User: How can an antibody grip a site made largely of strands, where backbone groups and greasy side chains lie among charged ones? The target is an adhesin domain-containing protein from Streptomyces.

Target: MDIRGGLKRGALTVDVNCQGKGQLTVMVKPVGLNFSLKCVDGKVTSTSNQLELKRTREHGTVSVTAPSRVRWALTVGR

Starting Fv: VH: EVQLVESGAEVKKPGSSVKVSCKASGYTSDYRFFHWVRQAPGQGLEWMGGIVPAFEAAYYAQKFQGRVTITADESTSTAYMELSSLRSEDTAVYYCARSRSFFQFKENVWGQGTTVTVSS VL: QSALTQPASVSGSLGQSVTISCTGTSSDVGYLNFVSWYQQHPGKAPNLMIYEDKPASGVSNRFSGSKSGNTASLTISGLQAEDEADYYCSSQVNPNNGVFGGGTKLTVL

In silico complex, binder last:
């Protein structure tokens, strides 16, 4: 998924919520953000991740990998 | 073969800032992660943040957001950590470390530590 | 401070085995996804011993790691005097939350 407006210098926030038993993996290219979140039944698990980008990049993508039983939402912000 | 050498010990007043450097030597041109970890006297290890120099992206522990700035200079194989608004609780040994993976310290390369003393 | 709980101290006799535990205490996910173990002698930087369940490069196979449920374990067999040190487990929940356990002091009797 392309990130609208690319990746501007400064703060970049990636927020993820999930529910359901399984592992969710997030990757943001080209800045090298790569993390996993262990999701559980009966509870919404959340994480907020902030990068400081030292320079602006015209293009960026975010991808999420998770089992189909895992429900998730992702927000990219500043 | 690969060594990390940190800058010398510092004594600082509350409210000031400190900038610690970490220079890699014997370093190949391969991709490298730098991490910063501190240890207060008699206490355990505390991760502060890191930088992925090739991607020019820094990551900070939530506790230190707004007070810590991590930078790197690939041309000199040097990483820097600057901590502002110092308090006595920031008295600690500050270690840099290298890792291939942001999630795990898989490489056994640590700096010697930089003692920062914050006293009024 | 730490979401990973270790015993404050353990002891063992020369030549015996000891096990140091590391238990996640938070309801948050991810605590034991990637567990590493570090050895620290007084006045020295930490030294990586185990990543996941394998000895780090150059580390004796007397050191082994395992994980079951929400508990990771470091086992040191054939205890030697130089094994007396502090031991820390670590894991990372996400890029902004790396976590170390509180540390365990190993005394070799």
């Amino acid at each position: 998924m392309d990130i609208r407006g690319g990746l501007k210098r400064g703060a970049l926030t990636v927020d993820v919520n999930c529910q359901g038993k399984g592992q969710l993996t997030v990757m943001v290219k080209p800045v090298g953000l790569n993390f996993s979140l262990k999701c559980v039944d009966g509870k919404v698990t959340s994480t907020s991740n902030q990068l400081e980008l030292k320079r602006t990049r015209e293009h960026g993508t975010v991808s999420v990998t998770a089992p189909s039983r895992v429900r998730w939402a992702l927000t990219v912000g500043r | 073969e690969v060594q990390l050498v940190e800058s010398g010990a510092e004594v600082k007043k509350p409210g000031s800032s400190v900038k610690v450097s970490c220079k890699a030597s014997g370093y190949t041109s391969d991709y490298r992660f730098f991490h910063w970890v501190r240890q207060a006297p008699g206490q355990g290890l505390e991760w502060m943040g890191g930088i992925v120099p090739a991607f020019e992206a820094a990551y900070y522990a939530q506790k230190f957001q707004g007070r810590v700035t991590i930078t790197a200079d690939e041309s000199t194989s040097t990483a820097y950590m600057e901590l502002s608004s110092l308090r006595s609780e920031d008295t600690a040994v500050y270690y840099c470390a290298r890792s291939r993976s942001f999630f795990q310290f898989k490489e056994n390369v640590w700096g010697q530590g930089t003692t920062v003393t914050v006293s009024s | 401070q730490s979401a990973l709980t270790q015993p404050a101290s353990v002891s063992g006799s020369l030549g015996q085995s000891v096990t140091i535990s590391c238990t996640g205490t938070s309801s948050d996910v991810g605590y034991l996804n990637f567990v590493s173990w570090y050895q620290q002698h007084p006045g020295k930087a930490p030294n990586l011993m185990i990543y996941e369940d394998k000895p780090a490069s150059g580390v004796s196979n007397r050191f082994s790691g395992s994980k079951s449920g929400n508990t990771a374990s470091l086992t040191i067999s054939g205890l030697q005097a130089e094994d007396e040190a502090d031991y820390y487990c670590s894991s990372q929940v996400n890029p902004n939350n790396g976590v170390f356990g509180g540390g365990t002091k190993l005394t070799v009797l």

Reply: It has to cover nonpolar surface while finding partners for the polar groups it takes out of water. All structures here are modelled, and every verdict on binding is a prediction from the computed interface, not a measurement. HC and LC mark the antibody's heavy and light chains, each numbered sequentially.

User: The first trial is HC A54G, in CDR-H2, where the alanine grazes target Arg57. What happens?

Reply: Computed binding goes up, and this becomes the running best. Glycine makes no lasting target contact, while HC Phe55 leaves target Gly32 and HC Tyr59 leaves target Leu33. The contacts don't explain the gain, though a more flexible loop might.

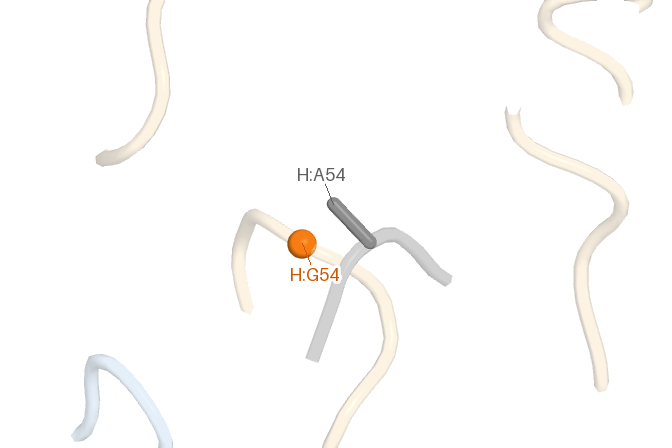
HC A54G, old side chain gray and new orange, with no target residue (blue in other close-ups) near enough to draw. Here and below, any dashes link polar atoms that lie close in one sampled model; some don't hold up in repeat predictions, and the text doesn't count them.

User: HC Glu56 touches target Val31, bonds backbone to backbone with Lys54, and forms salt bridges with Arg55 and Arg57. What about HC E56S?

Reply: It is a far poorer predicted binder, and no reliable pose emerges. Serine presumably lacks both the charge and the reach to engage the arginines.

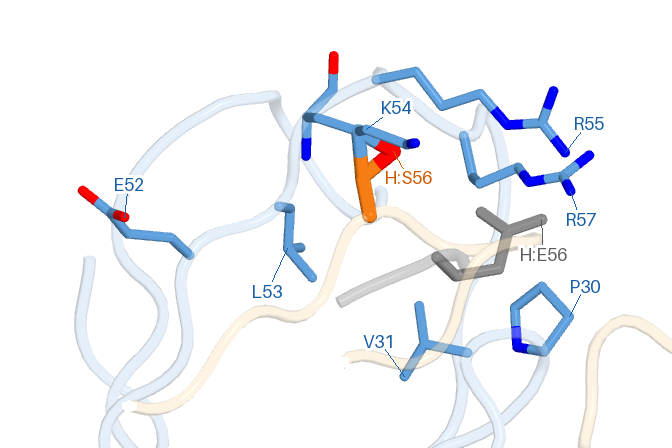
HC E56S with target Pro30, Val31, Glu52, Leu53, Lys54, Arg55 and Arg57.

User: And HC E56Q, at that same salt-bridging glutamate?

Reply: This swap is predicted to impair binding, so glutamate stays. Glutamine keeps the backbone bond and rests against target Lys54, but both salt bridges vanish. Since it is about glutamate's size, charge probably matters here.

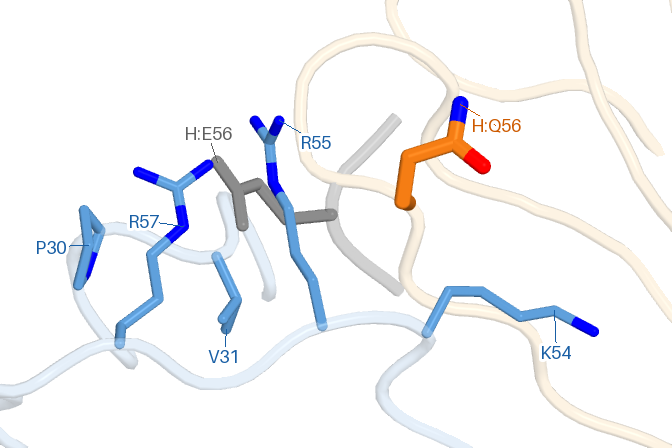
HC E56Q with target Pro30, Val31, Lys54, Arg55 and Arg57.

User: In CDR-H3, HC Phe102 lies against target Leu33. How does HC F102M fare?

Reply: It is superior by the score and is carried forward. Methionine meets the same leucine, and its flexible chain may fit there more easily than a rigid ring.

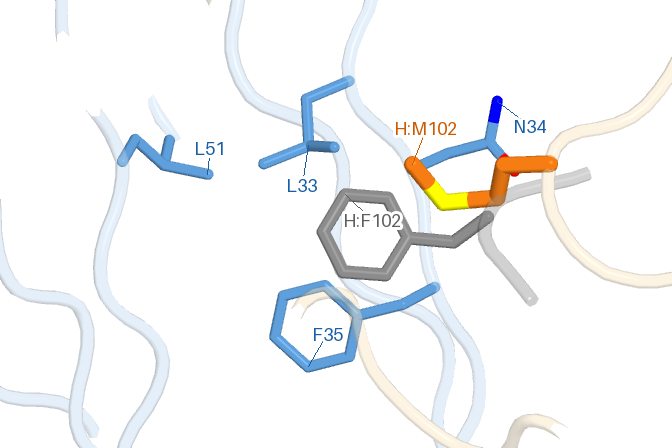
HC F102M with target Leu33, Asn34, Phe35 and Leu51.

User: HC Val52, in CDR-H2, just brushes target Val31. What does HC V52Y do?

Reply: Computed binding goes down. Tyrosine covers target Val31 and Gly32, but HC Glu56 loses its contact with Val31 and its salt bridge to target Arg57. The ring seems to gain surface at the glutamate's expense.

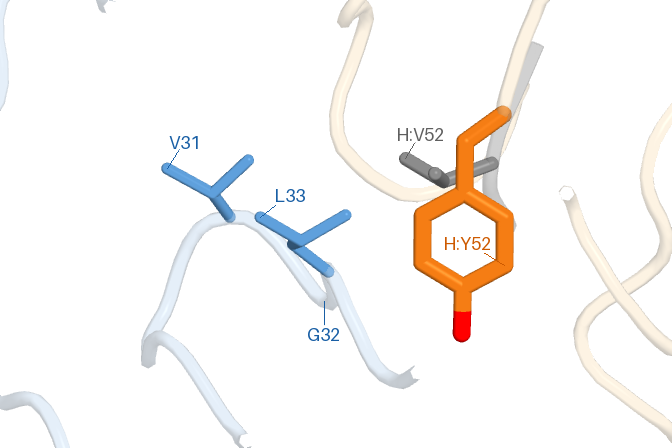
HC V52Y with target Val31, Gly32 and Leu33.

User: In CDR-L3, LC Asn96 contacts target Asn49 and Gln50, hydrogen bonding to the latter's backbone. What about LC N96Y?

Reply: The variant is expected to be a weaker binder. Tyrosine finds no stable contact, and LC Pro95 comes away from target Asn49. LC Asn33 gains a bond to the target Lys38 backbone, apparently too little to compensate.

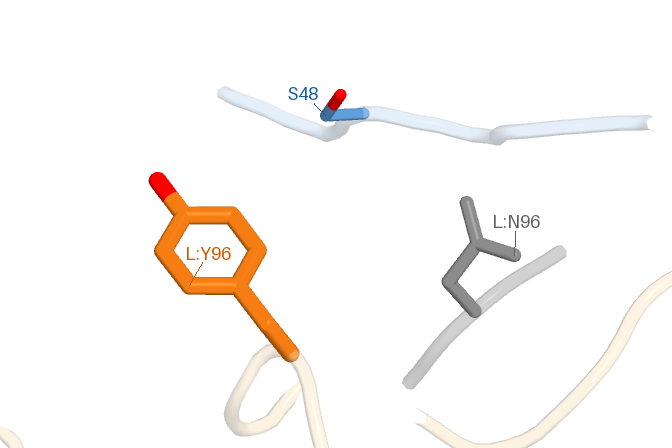
LC N96Y near target Ser48, with the old binder laid onto the new pose.

User: LC Phe34, in CDR-L1, lightly touches target Gln23 and Ser36. How does LC F34T compare?

Reply: Predicted binding is about the same, and phenylalanine stays. Threonine has no persistent target contact, suggesting that the ring contributes little in this design.

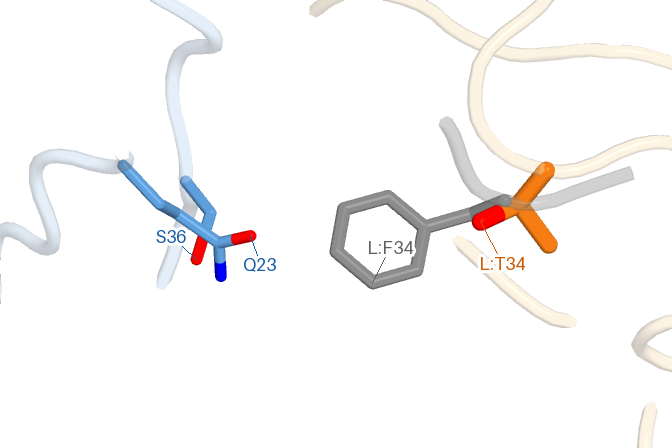
LC F34T with target Gln23 and Ser36.

User: HC Tyr59, in CDR-H2, skims target Gln50 and Leu51. What follows from HC Y59Q?

Reply: Computed binding drops steeply, and the complex has no dependable pose. Such faint contacts don't account for that. The ring may instead support the antibody's own loops.

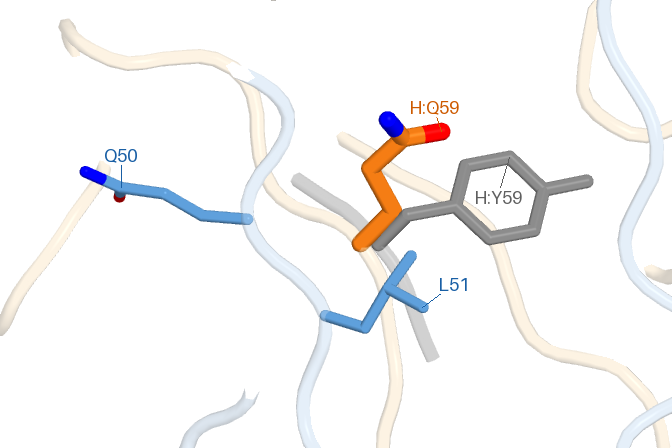
HC Y59Q laid onto the earlier design's pose, with target Gln50 and Leu51.

User: LC Pro95, in CDR-L3, rests on target Asn49. What about LC P95I?

Reply: This is a far better predicted binder and the new running best. Isoleucine reaches target Phe35 and Leu51 as well as Asn49, and its backbone hydrogen bonds to Asn49. The likely reasons are better coverage of a hydrophobic patch and a backbone NH, which proline lacks. Elsewhere, LC Glu52 gains a salt bridge to target Lys38 and HC Val52 meets target Gly32, while LC Asn94 loses its bond to target Thr47.

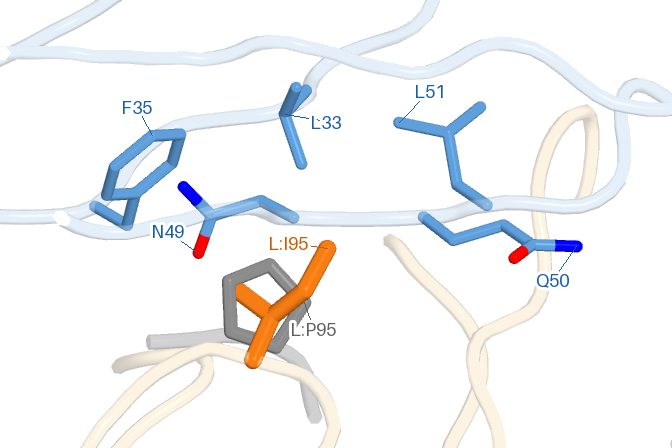
LC P95I with target Leu33, Phe35, Asn49, Gln50 and Leu51.

User: HC Ala58, in CDR-H2, pairs its backbone with that of target Glu52. How does HC A58P do?

Reply: It is far inferior by the score. The backbone bond survives and proline touches target Glu52 and Lys54, but HC Tyr60 loses both its hydrogen bond and its packing with that glutamate. Proline's rigid ring may disturb how this stretch lies along the target strand.

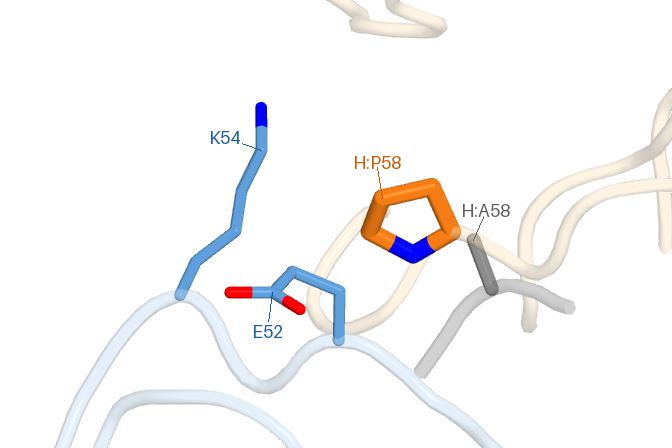
HC A58P with target Glu52 and Lys54.

User: LC Ile95 now sits against target Phe35, Asn49 and Leu51. What does LC I95L change?

Reply: Computed binding holds about level, so isoleucine remains. Leucine keeps those partners and the backbone bond, which suggests that either branching pattern fits the patch.

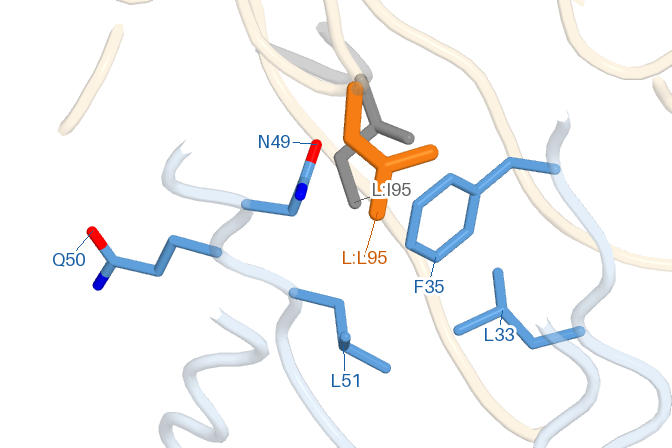
LC I95L with target Leu33, Phe35, Asn49, Gln50 and Leu51.

User: LC Asn96 still touches target Gln50 and bonds to its backbone. What about LC N96T?

Reply: The swap is predicted to impair binding greatly. Threonine touches Gln50 without the hydrogen bond, and HC Tyr60 loses a bond to target Lys54. The hydroxyl probably cannot reach where the amide does.

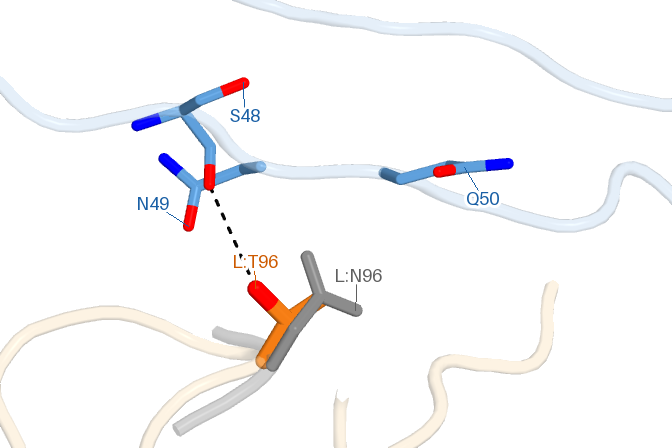
LC N96T with target Ser48, Asn49 and Gln50.

User: And LC N96S, at the same contact with target Gln50?

Reply: It is a poorer predicted binder than the running best. Serine scarcely reaches Gln50, and LC Ile95 slips off target Phe35. Tyrosine, threonine and serine all forfeit asparagine's bond to the backbone, a plausible common cause, though that doesn't explain why threonine fares worst.

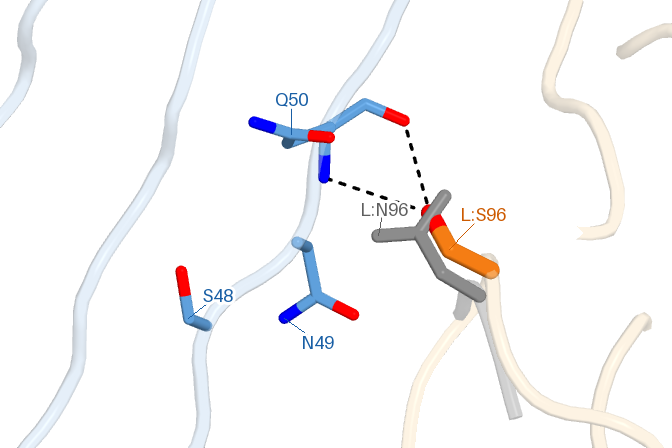
LC N96S with target Ser48, Asn49 and Gln50.

User: LC Val93, in CDR-L3, makes glancing contact with target Thr47. How does LC V93H fare?

Reply: There is little difference by the score, and valine is kept. Histidine only skirts target Leu37 and Thr47, so the position seems peripheral.

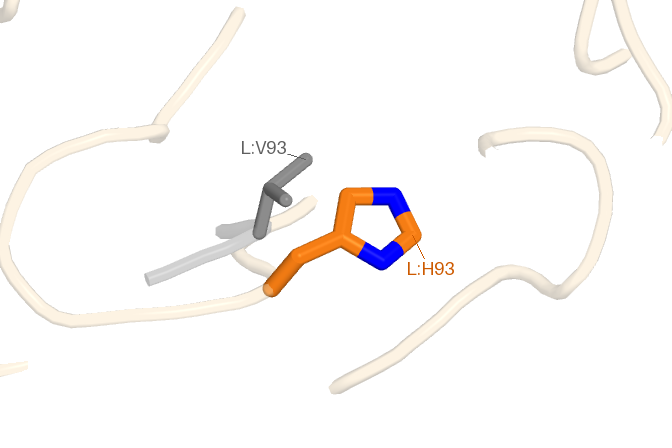
LC V93H, with no target residue close enough to draw.

User: HC Phe103, in CDR-H3, leans on target Phe35 and Ser36. What about HC F103L?

Reply: It is expected to bind about equally well, and the running best is unchanged. Leucine meets both residues, so nonpolar bulk appears sufficient without an aromatic ring.

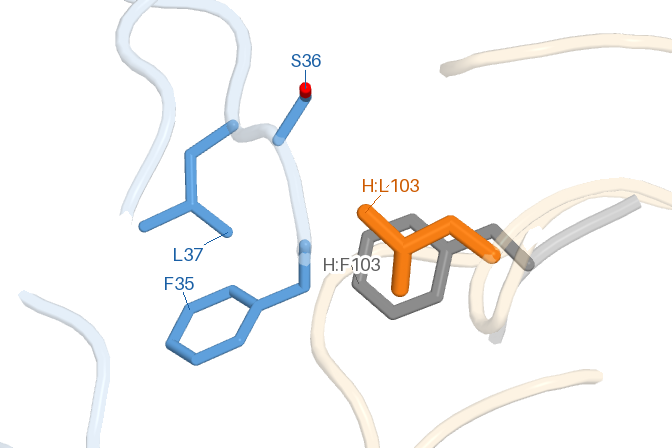
HC F103L with target Phe35, Ser36 and Leu37.

User: Which design is best overall?

Reply: HC A54G + HC F102M + LC P95I, a far better predicted binder than the start, with a confidently modelled interface.

Final Fv: VH: EVQLVESGAEVKKPGSSVKVSCKASGYTSDYRFFHWVRQAPGQGLEWMGGIVPGFEAAYYAQKFQGRVTITADESTSTAYMELSSLRSEDTAVYYCARSRSMFQFKENVWGQGTTVTVSS VL: QSALTQPASVSGSLGQSVTISCTGTSSDVGYLNFVSWYQQHPGKAPNLMIYEDKPASGVSNRFSGSKSGNTASLTISGLQAEDEADYYCSSQVNINNGVFGGGTKLTVL

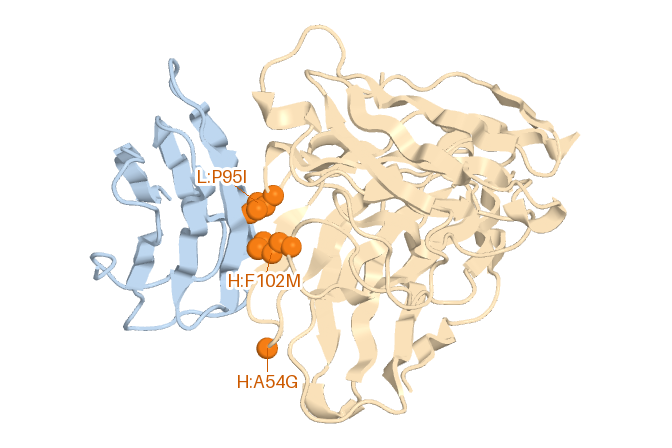
The whole final complex, target pale blue and binder pale orange, with side chains that differ from the start as orange spheres.

User: What does this target want from a binder?

Reply: The predictions favor hydrophobic contact flanked by well-placed polar groups. Isoleucine or leucine at LC 95 covers target Phe35 and Leu51 and offers a backbone bond to Asn49. Methionine at HC 102 lies along target Leu33 to Phe35, with phenylalanine or leucine beside it at HC 103.

Among polar contacts, they favor glutamate at HC 56 for target Arg55 and Arg57, and asparagine at LC 96 for the target Gln50 backbone. HC Ala58 and Tyr60 hold target Glu52, and LC Glu52 pairs with target Lys38, although HC Tyr60 and LC Glu52 are untested by swaps. Glycine at HC 54 and tyrosine at HC 59 are preferred for less clear reasons.

The predictions argue against neutralizing HC Glu56, replacing LC Asn96, putting proline at HC 58 or LC 95, and crowding HC 52 with tyrosine.